Scientist: The target is a DUF6504 domain-containing protein from an Armatimonadota bacterium, possibly just one domain of it.

Target sequence: MAKIRHIPIRVTTRGKRPNWLFWGGRGTRVRQLLNFWRETGYWWEGEHEKDFYRVQCDRGHYDIYRDRVTGEWFLYRIHE

Starting minibinder: MSKAKKKVIKEVQKIFKKFIKKFRPEKQNASIGGQYKLGKKVFKEIAKDLAKKIKDKNVLKAVKKAKKEFAKKEMGPSDAMKFLWNKIMKGL

Backbone model:
Amino acid sequence: MAKIRHIPIRVTTRGKRPNWLFWGGRGTRVRQLLNFWRETGYWWEGEHEKDFYRVQCDRGHYDIYRDRVTGEWFLYRIHE
Amino acid sequence: MSKAKKKVIKEVQKIFKKFIKKFRPEKQNASIGGQYKLGKKVFKEIAKDLAKKIKDKNVLKAVKKAKKEFAKKEMGPSDAMKFLWNKIMKGL
């Protein structure tokens, strides 16, 4: 039962891919990009476009996203 | 802006909302080549639904023009939707 969150996180990248994730004083390394998708939102209503990444890390599976307007990163969902 | 134009824009928005929702699960593929194929699919499906449901001459003309231009391009589903949207709004 994965709840949707919007927790600000810090993400380092290697190329265009997430490499490390940090939140709550913890870091975890991204081992594999499992999926990528882009959600436009309803841009005519001011919603920002988001790039979503489903990642396998040392500590679990996560969905994270980057706001394409602000460049900020968020934890969206914790799997498992 | 006229009431008729506002109504047309709302109908176009409704169609785009439908396809934004429909293609969310398909965006879970990481493949770049697969995304270009999805872009072509989403463009075609939105254009078809617009031609079926929208009677406004300027929208239909914009869709025809967008189809000619899109045939020469490769883009993912998000970019394809925005490309079509921008052509329609410019035509209104």
């Amino acid at each position: 039962m994965a709840k949707i969150r919007h927790i600000p996180i810090r993400v380092t990248t290697r190329g265009k891919r997430p490499n490390w994730l940090f939140w709550g004083g913890r870091g975890t390394r991204v081992r594999q990009l499992l999926n990528f998708w882009r959600e436009t939102g309803y841009w005519w209503e001011g919603e920002h476009e988001k790039d979503f990444y489903r990642v396998q890390c040392d500590r679990g599976h996560y969905d994270i996203y980057r706001d394409r307007v602000t460049g900020e990163w968020f934890l969206y969902r914790i799997h498992e | 802006m006229s009431k008729a134009k506002k109504k047309v824009i709302k109908e176009v928005q409704k169609i785009f909302k439908k396809f934004i929702k429909k293609f969310r699960p398909e965006k879970q593929n990481a493949s770049i080549g697969g995304q270009y194929k999805l872009g072509k699919k989403v463009f075609k499906e939105i254009a078809k639904d617009l031609a079926k449901k929208i009677k406004d001459k300027n929208v239909l003309k914009a869709v025809k023009k967008a189809k000619k231009e899109f045939a020469k391009k490769e883009m993912g589903p998000s970019d394809a939707m925005k490309f079509l949207w921008n052509k329609i709004m410019k035509g209104l």

Every structure and effect here comes from a computed model of the interface, not from measurement.

What happens with Arg24Lys in the binder's helix 1, together with Trp85Tyr in helix 4?

Colleague: Predicted binding hardly moves, so the starting design remains the current lead. Arg24 forms a salt bridge with target Glu39 that the shorter lysine does not hold, while Tyr85 keeps tryptophan's contacts with target Trp43 and Trp44. New contacts, including a salt bridge from binder Glu26 to target Arg77, may compensate.

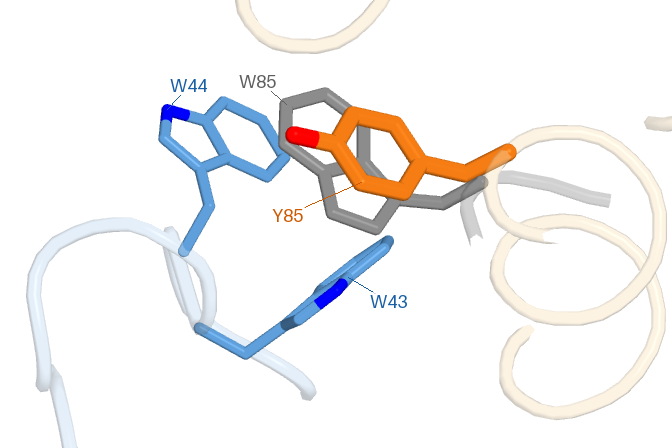
Trp85Tyr beside target Trp43 and Trp44, with the old side chain gray, the new one orange and target residues blue. The close-ups each come from a single predicted structure, whose polar contacts are dashed; the text counts only contacts that most of the models share.

Scientist: And Ser78Ala, in helix 4?

Colleague: That is predicted to boost binding, and it becomes the current lead. Alanine gives up serine's hydrogen bond to the backbone of target Arg38 but still rests against that residue. Binder Phe16 and Pro25 gain contacts with target Trp43 and Trp37, and the Glu26 salt bridge appears again. A small, helix-friendly side chain may seat the binder better.

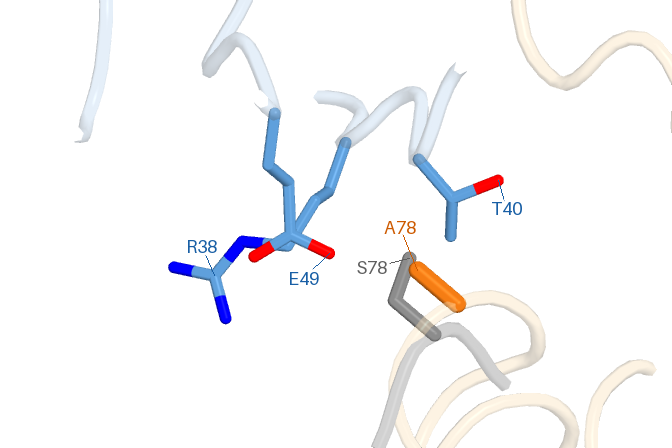
Ser78Ala near target Arg38, Thr40 and Glu49.

Scientist: How about Ile20Gly with Gln28His, both in helix 1?

Colleague: The calculation disfavors the pair, so it is dropped. Ile20 lies against target Tyr42, Trp43 and Trp44; glycine loses those contacts, and binder Phe16 lets go of Trp43. Neither residue at 28 holds a steady contact here. Lost hydrophobic packing is the likelier cause, though the substitutions are not separated.

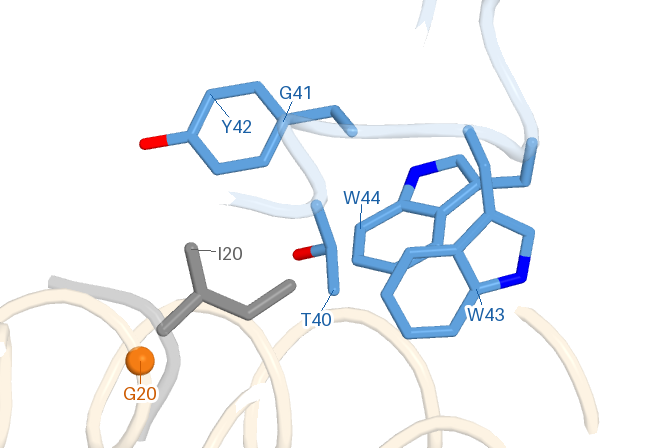
Ile20Gly beside the target stretch from Thr40 to Trp44.

Scientist: What about Gln13Met in helix 1 and Gln35Ala in helix 2?

Colleague: Together they give a predicted loss and are set aside. Methionine touches target Trp44 as glutamine does, but alanine cannot make binder Gln35's hydrogen bond to the backbone of target Phe36. Binder Phe16 and Ile20 also slip off target Trp43. Either substitution could be responsible.

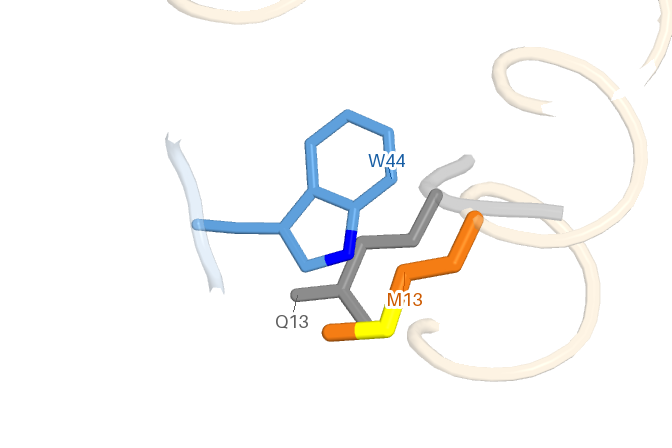
Gln13Met next to target Trp44.

Scientist: Suppose the step is Lys17Arg in helix 1 with Gln35Met.

Colleague: The calculation is indifferent, and the current lead stands. Arg17 preserves the salt bridge to target Glu45 and the contact with Tyr42, but loses Trp44. Met35 trades the hydrogen bond for nonpolar contact with target Phe36, so that bond looks replaceable.

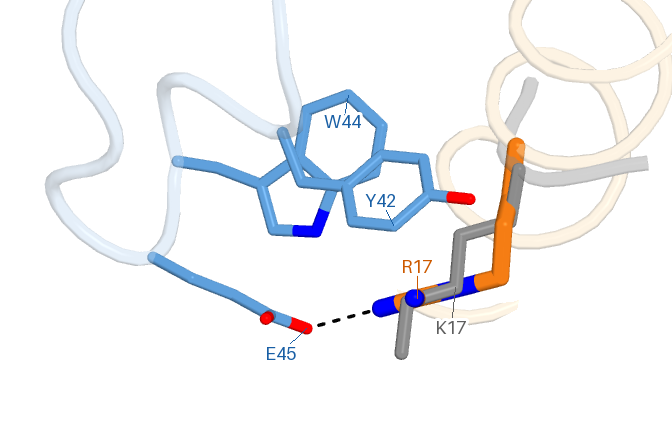
Lys17Arg with target Tyr42, Trp44 and Glu45.

Scientist: Does Phe16Ile, in helix 1, matter?

Colleague: Predicted binding stays level, and the substitution is not kept. Phenylalanine reaches target Trp43 and Trp44, the smaller isoleucine only Trp44. Binder Ile20 loses Trp43 too, which suggests these particular Trp43 contacts contribute little.

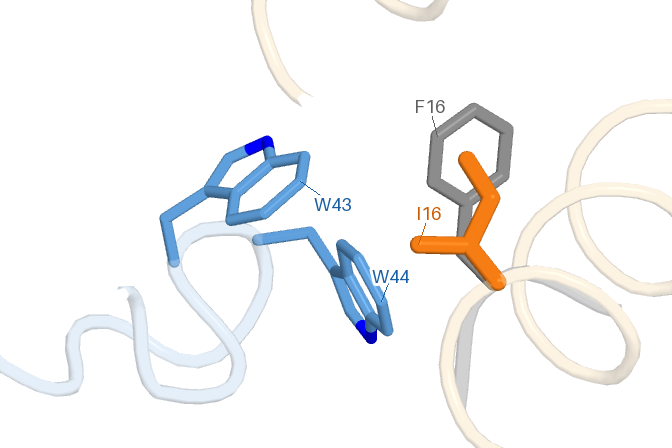
Phe16Ile beside target Trp43 and Trp44.

Scientist: And Ala30Ser, in the loop after helix 1?

Colleague: It is neutral in the calculation, so alanine stays. Alanine only grazes target Asn35, whereas serine sits against it and forms a backbone hydrogen bond. The contacts do not explain why this brings no benefit.

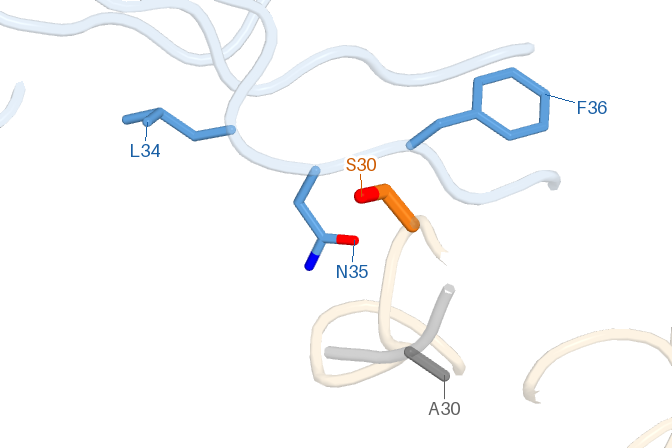
Ala30Ser near target Leu34, Asn35 and Phe36, with the old binder laid onto the new pose.

Scientist: What does Gln13Arg do?

Colleague: There is no appreciable predicted change, and the current lead holds. Both side chains lean on target Trp44. Arginine can interact favorably with aromatic rings, but shows no advantage here.

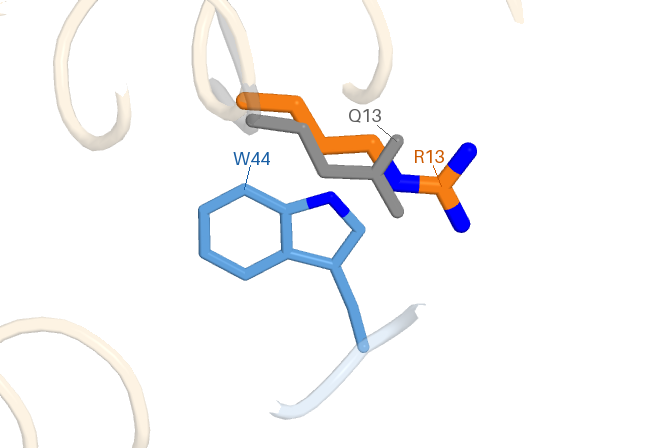
Gln13Arg against target Trp44.

Scientist: How does Lys27Met, near the end of helix 1, fare?

Colleague: It is favored by the calculation and joins Ala78 in the current lead. Lysine has no lasting target contact, while methionine settles against target Glu39. Binder Gln28 now touches target Trp37 and hydrogen-bonds to Glu39, and binder Lys21 reaches target Tyr42. The Pro25 contact and Glu26 salt bridge disappear. An uncharged, flexible side chain may let this segment fit the target's strands better.

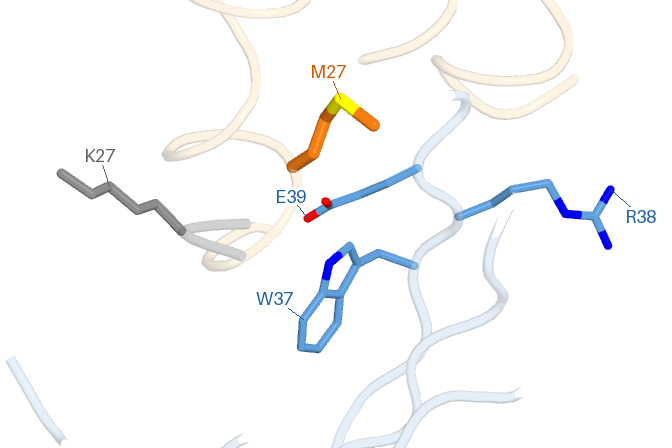
Lys27Met near target Trp37, Arg38 and Glu39, with the old binder laid onto the new pose.

Scientist: What follows from Gln28Thr with Ala78Leu?

Colleague: A large predicted loss, so neither is kept. Thr28 retains the backbone hydrogen bond to target Asn35 and the contact with Trp37, even hydrogen-bonding to it, but loses glutamine's bond to Glu39. Leu78 extends beyond target Arg38 to Thr40 and Glu49. Binder Lys21, Met27 and Ile32 all lose contacts. Leucine may crowd a polar site, threonine may be too short, or both.

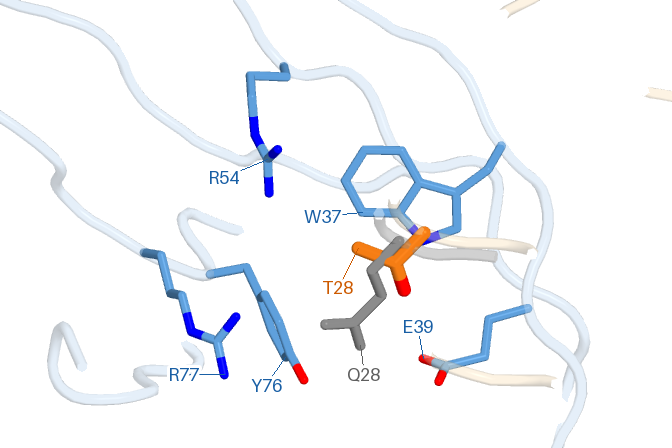
Gln28Thr among target Trp37, Glu39, Arg54, Tyr76 and Arg77.

Scientist: And Ala30Asn, with Val42Thr in the binder's helix 2?

Colleague: This step is a predicted gain, and both enter the current lead. Ala30 by now has a backbone hydrogen bond to target Asn35, which asparagine keeps, and neither residue at binder position 42 steadily touches the target. Binder Met27 leaves target Glu39 for Trp37 and a backbone bond to Asn35, Gln28 adds a backbone bond to target Arg54, and Lys21 leaves target Tyr42. The effect seems indirect and cannot be assigned to either substitution.

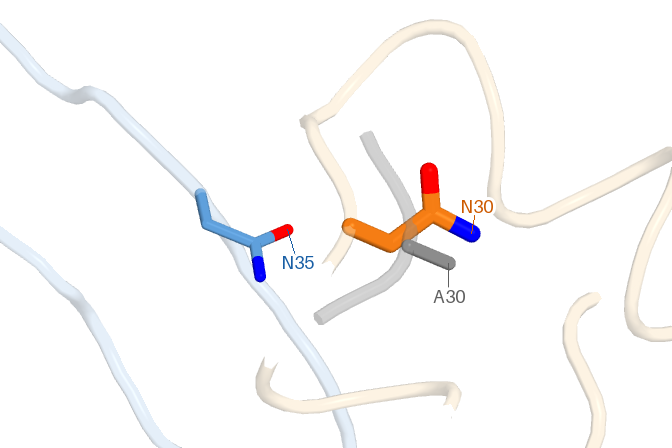
Ala30Asn beside target Asn35.

Scientist: What about Gln28Trp with Asp79Leu, in helix 4?

Colleague: They are predicted to diminish binding sharply and are discarded. Tryptophan still touches target Trp37 but loses Gln28's hydrogen bonds with Asn35, Arg54, Glu39 and Arg77. Leucine removes Asp79's salt bridge to target Arg38. The binder shifts, and its Asn30, Ile32 and Gln35 lose contacts. Both substitutions put hydrophobic groups where polar partners are available, and either could drive the loss.

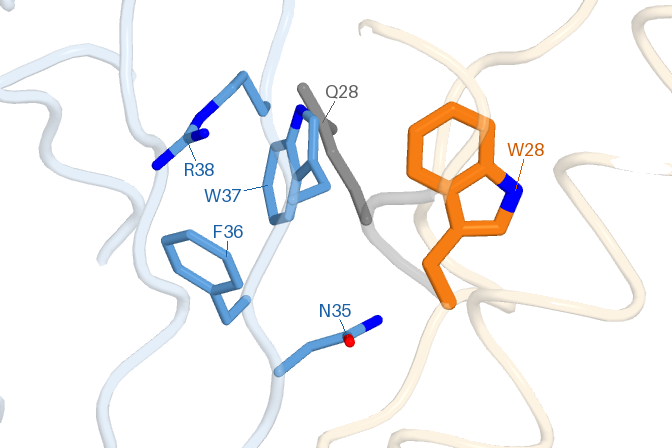
Gln28Trp near target Asn35, Phe36, Trp37 and Arg38, with the old binder laid onto the new pose.

Scientist: How does Met27Val compare?

Colleague: It is disfavored by the calculation, so methionine stays. Valine keeps the contact with target Trp37 but not the backbone bond to Asn35. Hydrogen bonds from binder Gln28 to target Arg77 and binder Gln35 to target Asn35 also go. Hydrophobicity alone seems insufficient; branching close to the backbone may distort the local fit.

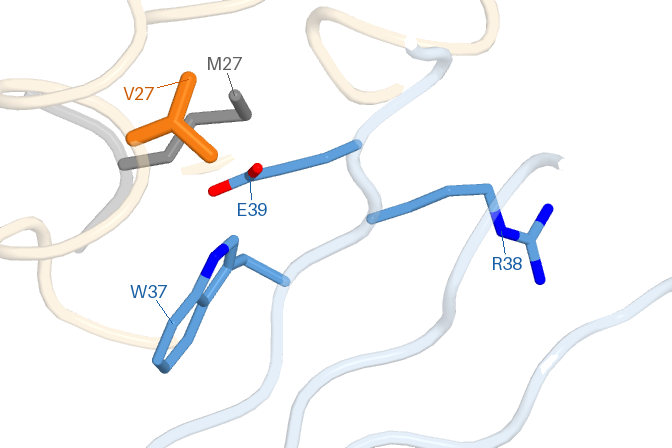
Met27Val near target Trp37, Arg38 and Glu39.

Scientist: And Asn30Ser?

Colleague: Predicted binding is much the same, and Asn30 is retained. Serine preserves the backbone bond to target Asn35, although binder Gln28 loses its bond to target Arg77. Asparagine itself does not appear essential.

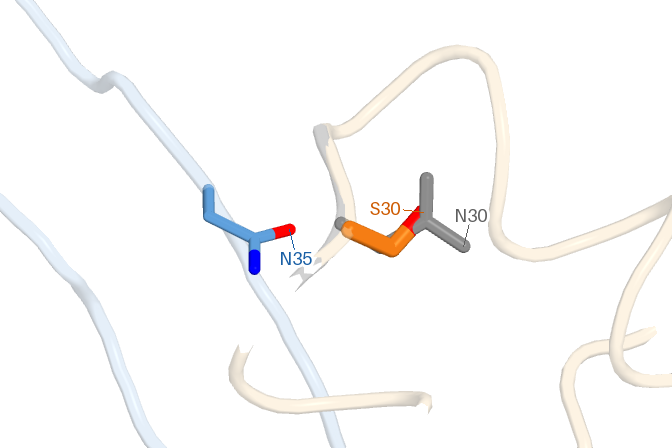
Asn30Ser beside target Asn35.

Scientist: What is the effect of Gln13Glu?

Colleague: The prediction barely changes, leaving the current lead in place. Glutamate lies against target Trp44 just as glutamine does. With arginine also tolerated, charge seems unimportant here.

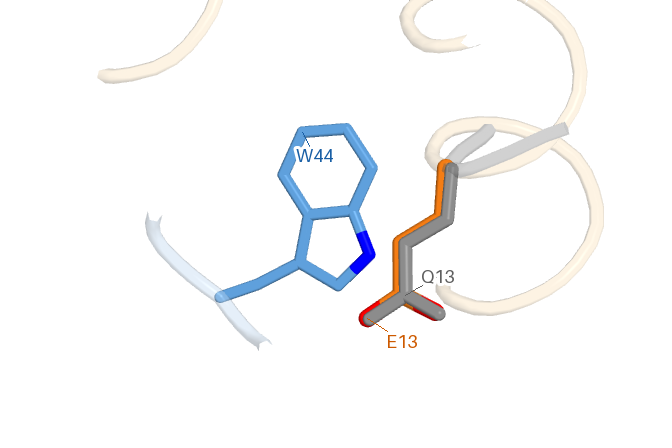
Gln13Glu against target Trp44.

Scientist: And Asn30Arg?

Colleague: That is predicted to diminish binding and is not adopted. The backbone bond to target Asn35 survives, but binder Gln35 loses its bond to that residue, and binder Lys17 leaves target Trp44. Binder Asp79 also comes close to the like-charged target Glu49. A long, positive side chain may unsettle the wider interface.

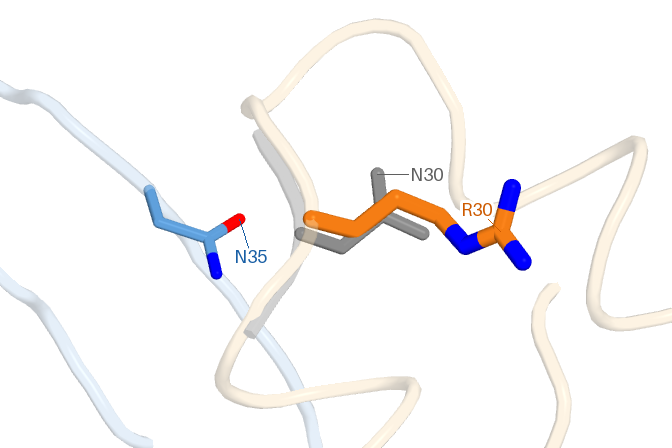
Asn30Arg beside target Asn35.

Scientist: Which design comes out best overall?

Colleague: The one carrying Lys27Met, Ala30Asn, Val42Thr and Ser78Ala. It shows a large predicted gain over the start, with a confidently modelled interface.

Final sequence: MSKAKKKVIKEVQKIFKKFIKKFRPEMQNNSIGGQYKLGKKTFKEIAKDLAKKIKDKNVLKAVKKAKKEFAKKEMGPADAMKFLWNKIMKGL

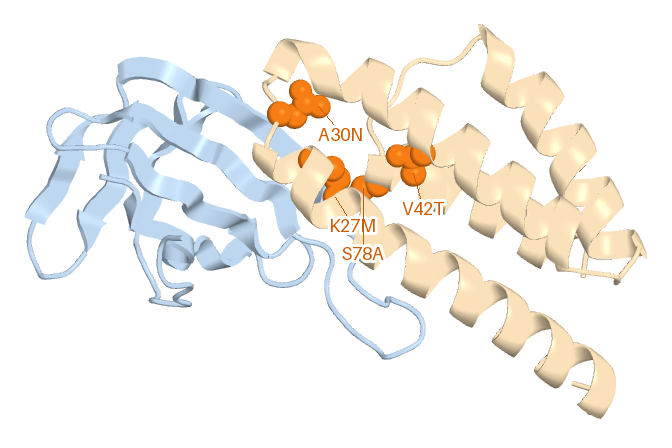
The final complex, with the target pale blue, the binder pale orange and side chains that differ from the start as orange spheres.

Scientist: So what does this target want from a binder?

Colleague: The predictions favor covering its aromatic loop, Tyr42 to Trp44, with hydrophobic side chains at binder positions 16, 20 and 85. Isoleucine serves at 16, and position 13 accepts long polar residues of either charge. Around that patch, binder Lys17, Arg24, Asp79 and Lys82 pair with target Glu45, Glu39, Arg38 and Glu49, though the Arg24 bridge may be dispensable.

Along the target's strands, they favor methionine at binder position 27, a hydrogen-bonding glutamine at 28 and a compact residue at 30, all making backbone bonds with target Asn35. Binder Ile32 and Gln35 support that region, and alanine is preferred at 78.

They argue against valine at 27 and arginine at 30. Glycine at 20, replacements for Gln28, alanine at 35 and leucine at 78 or 79 also warrant caution, although each appears only in a disfavored pair.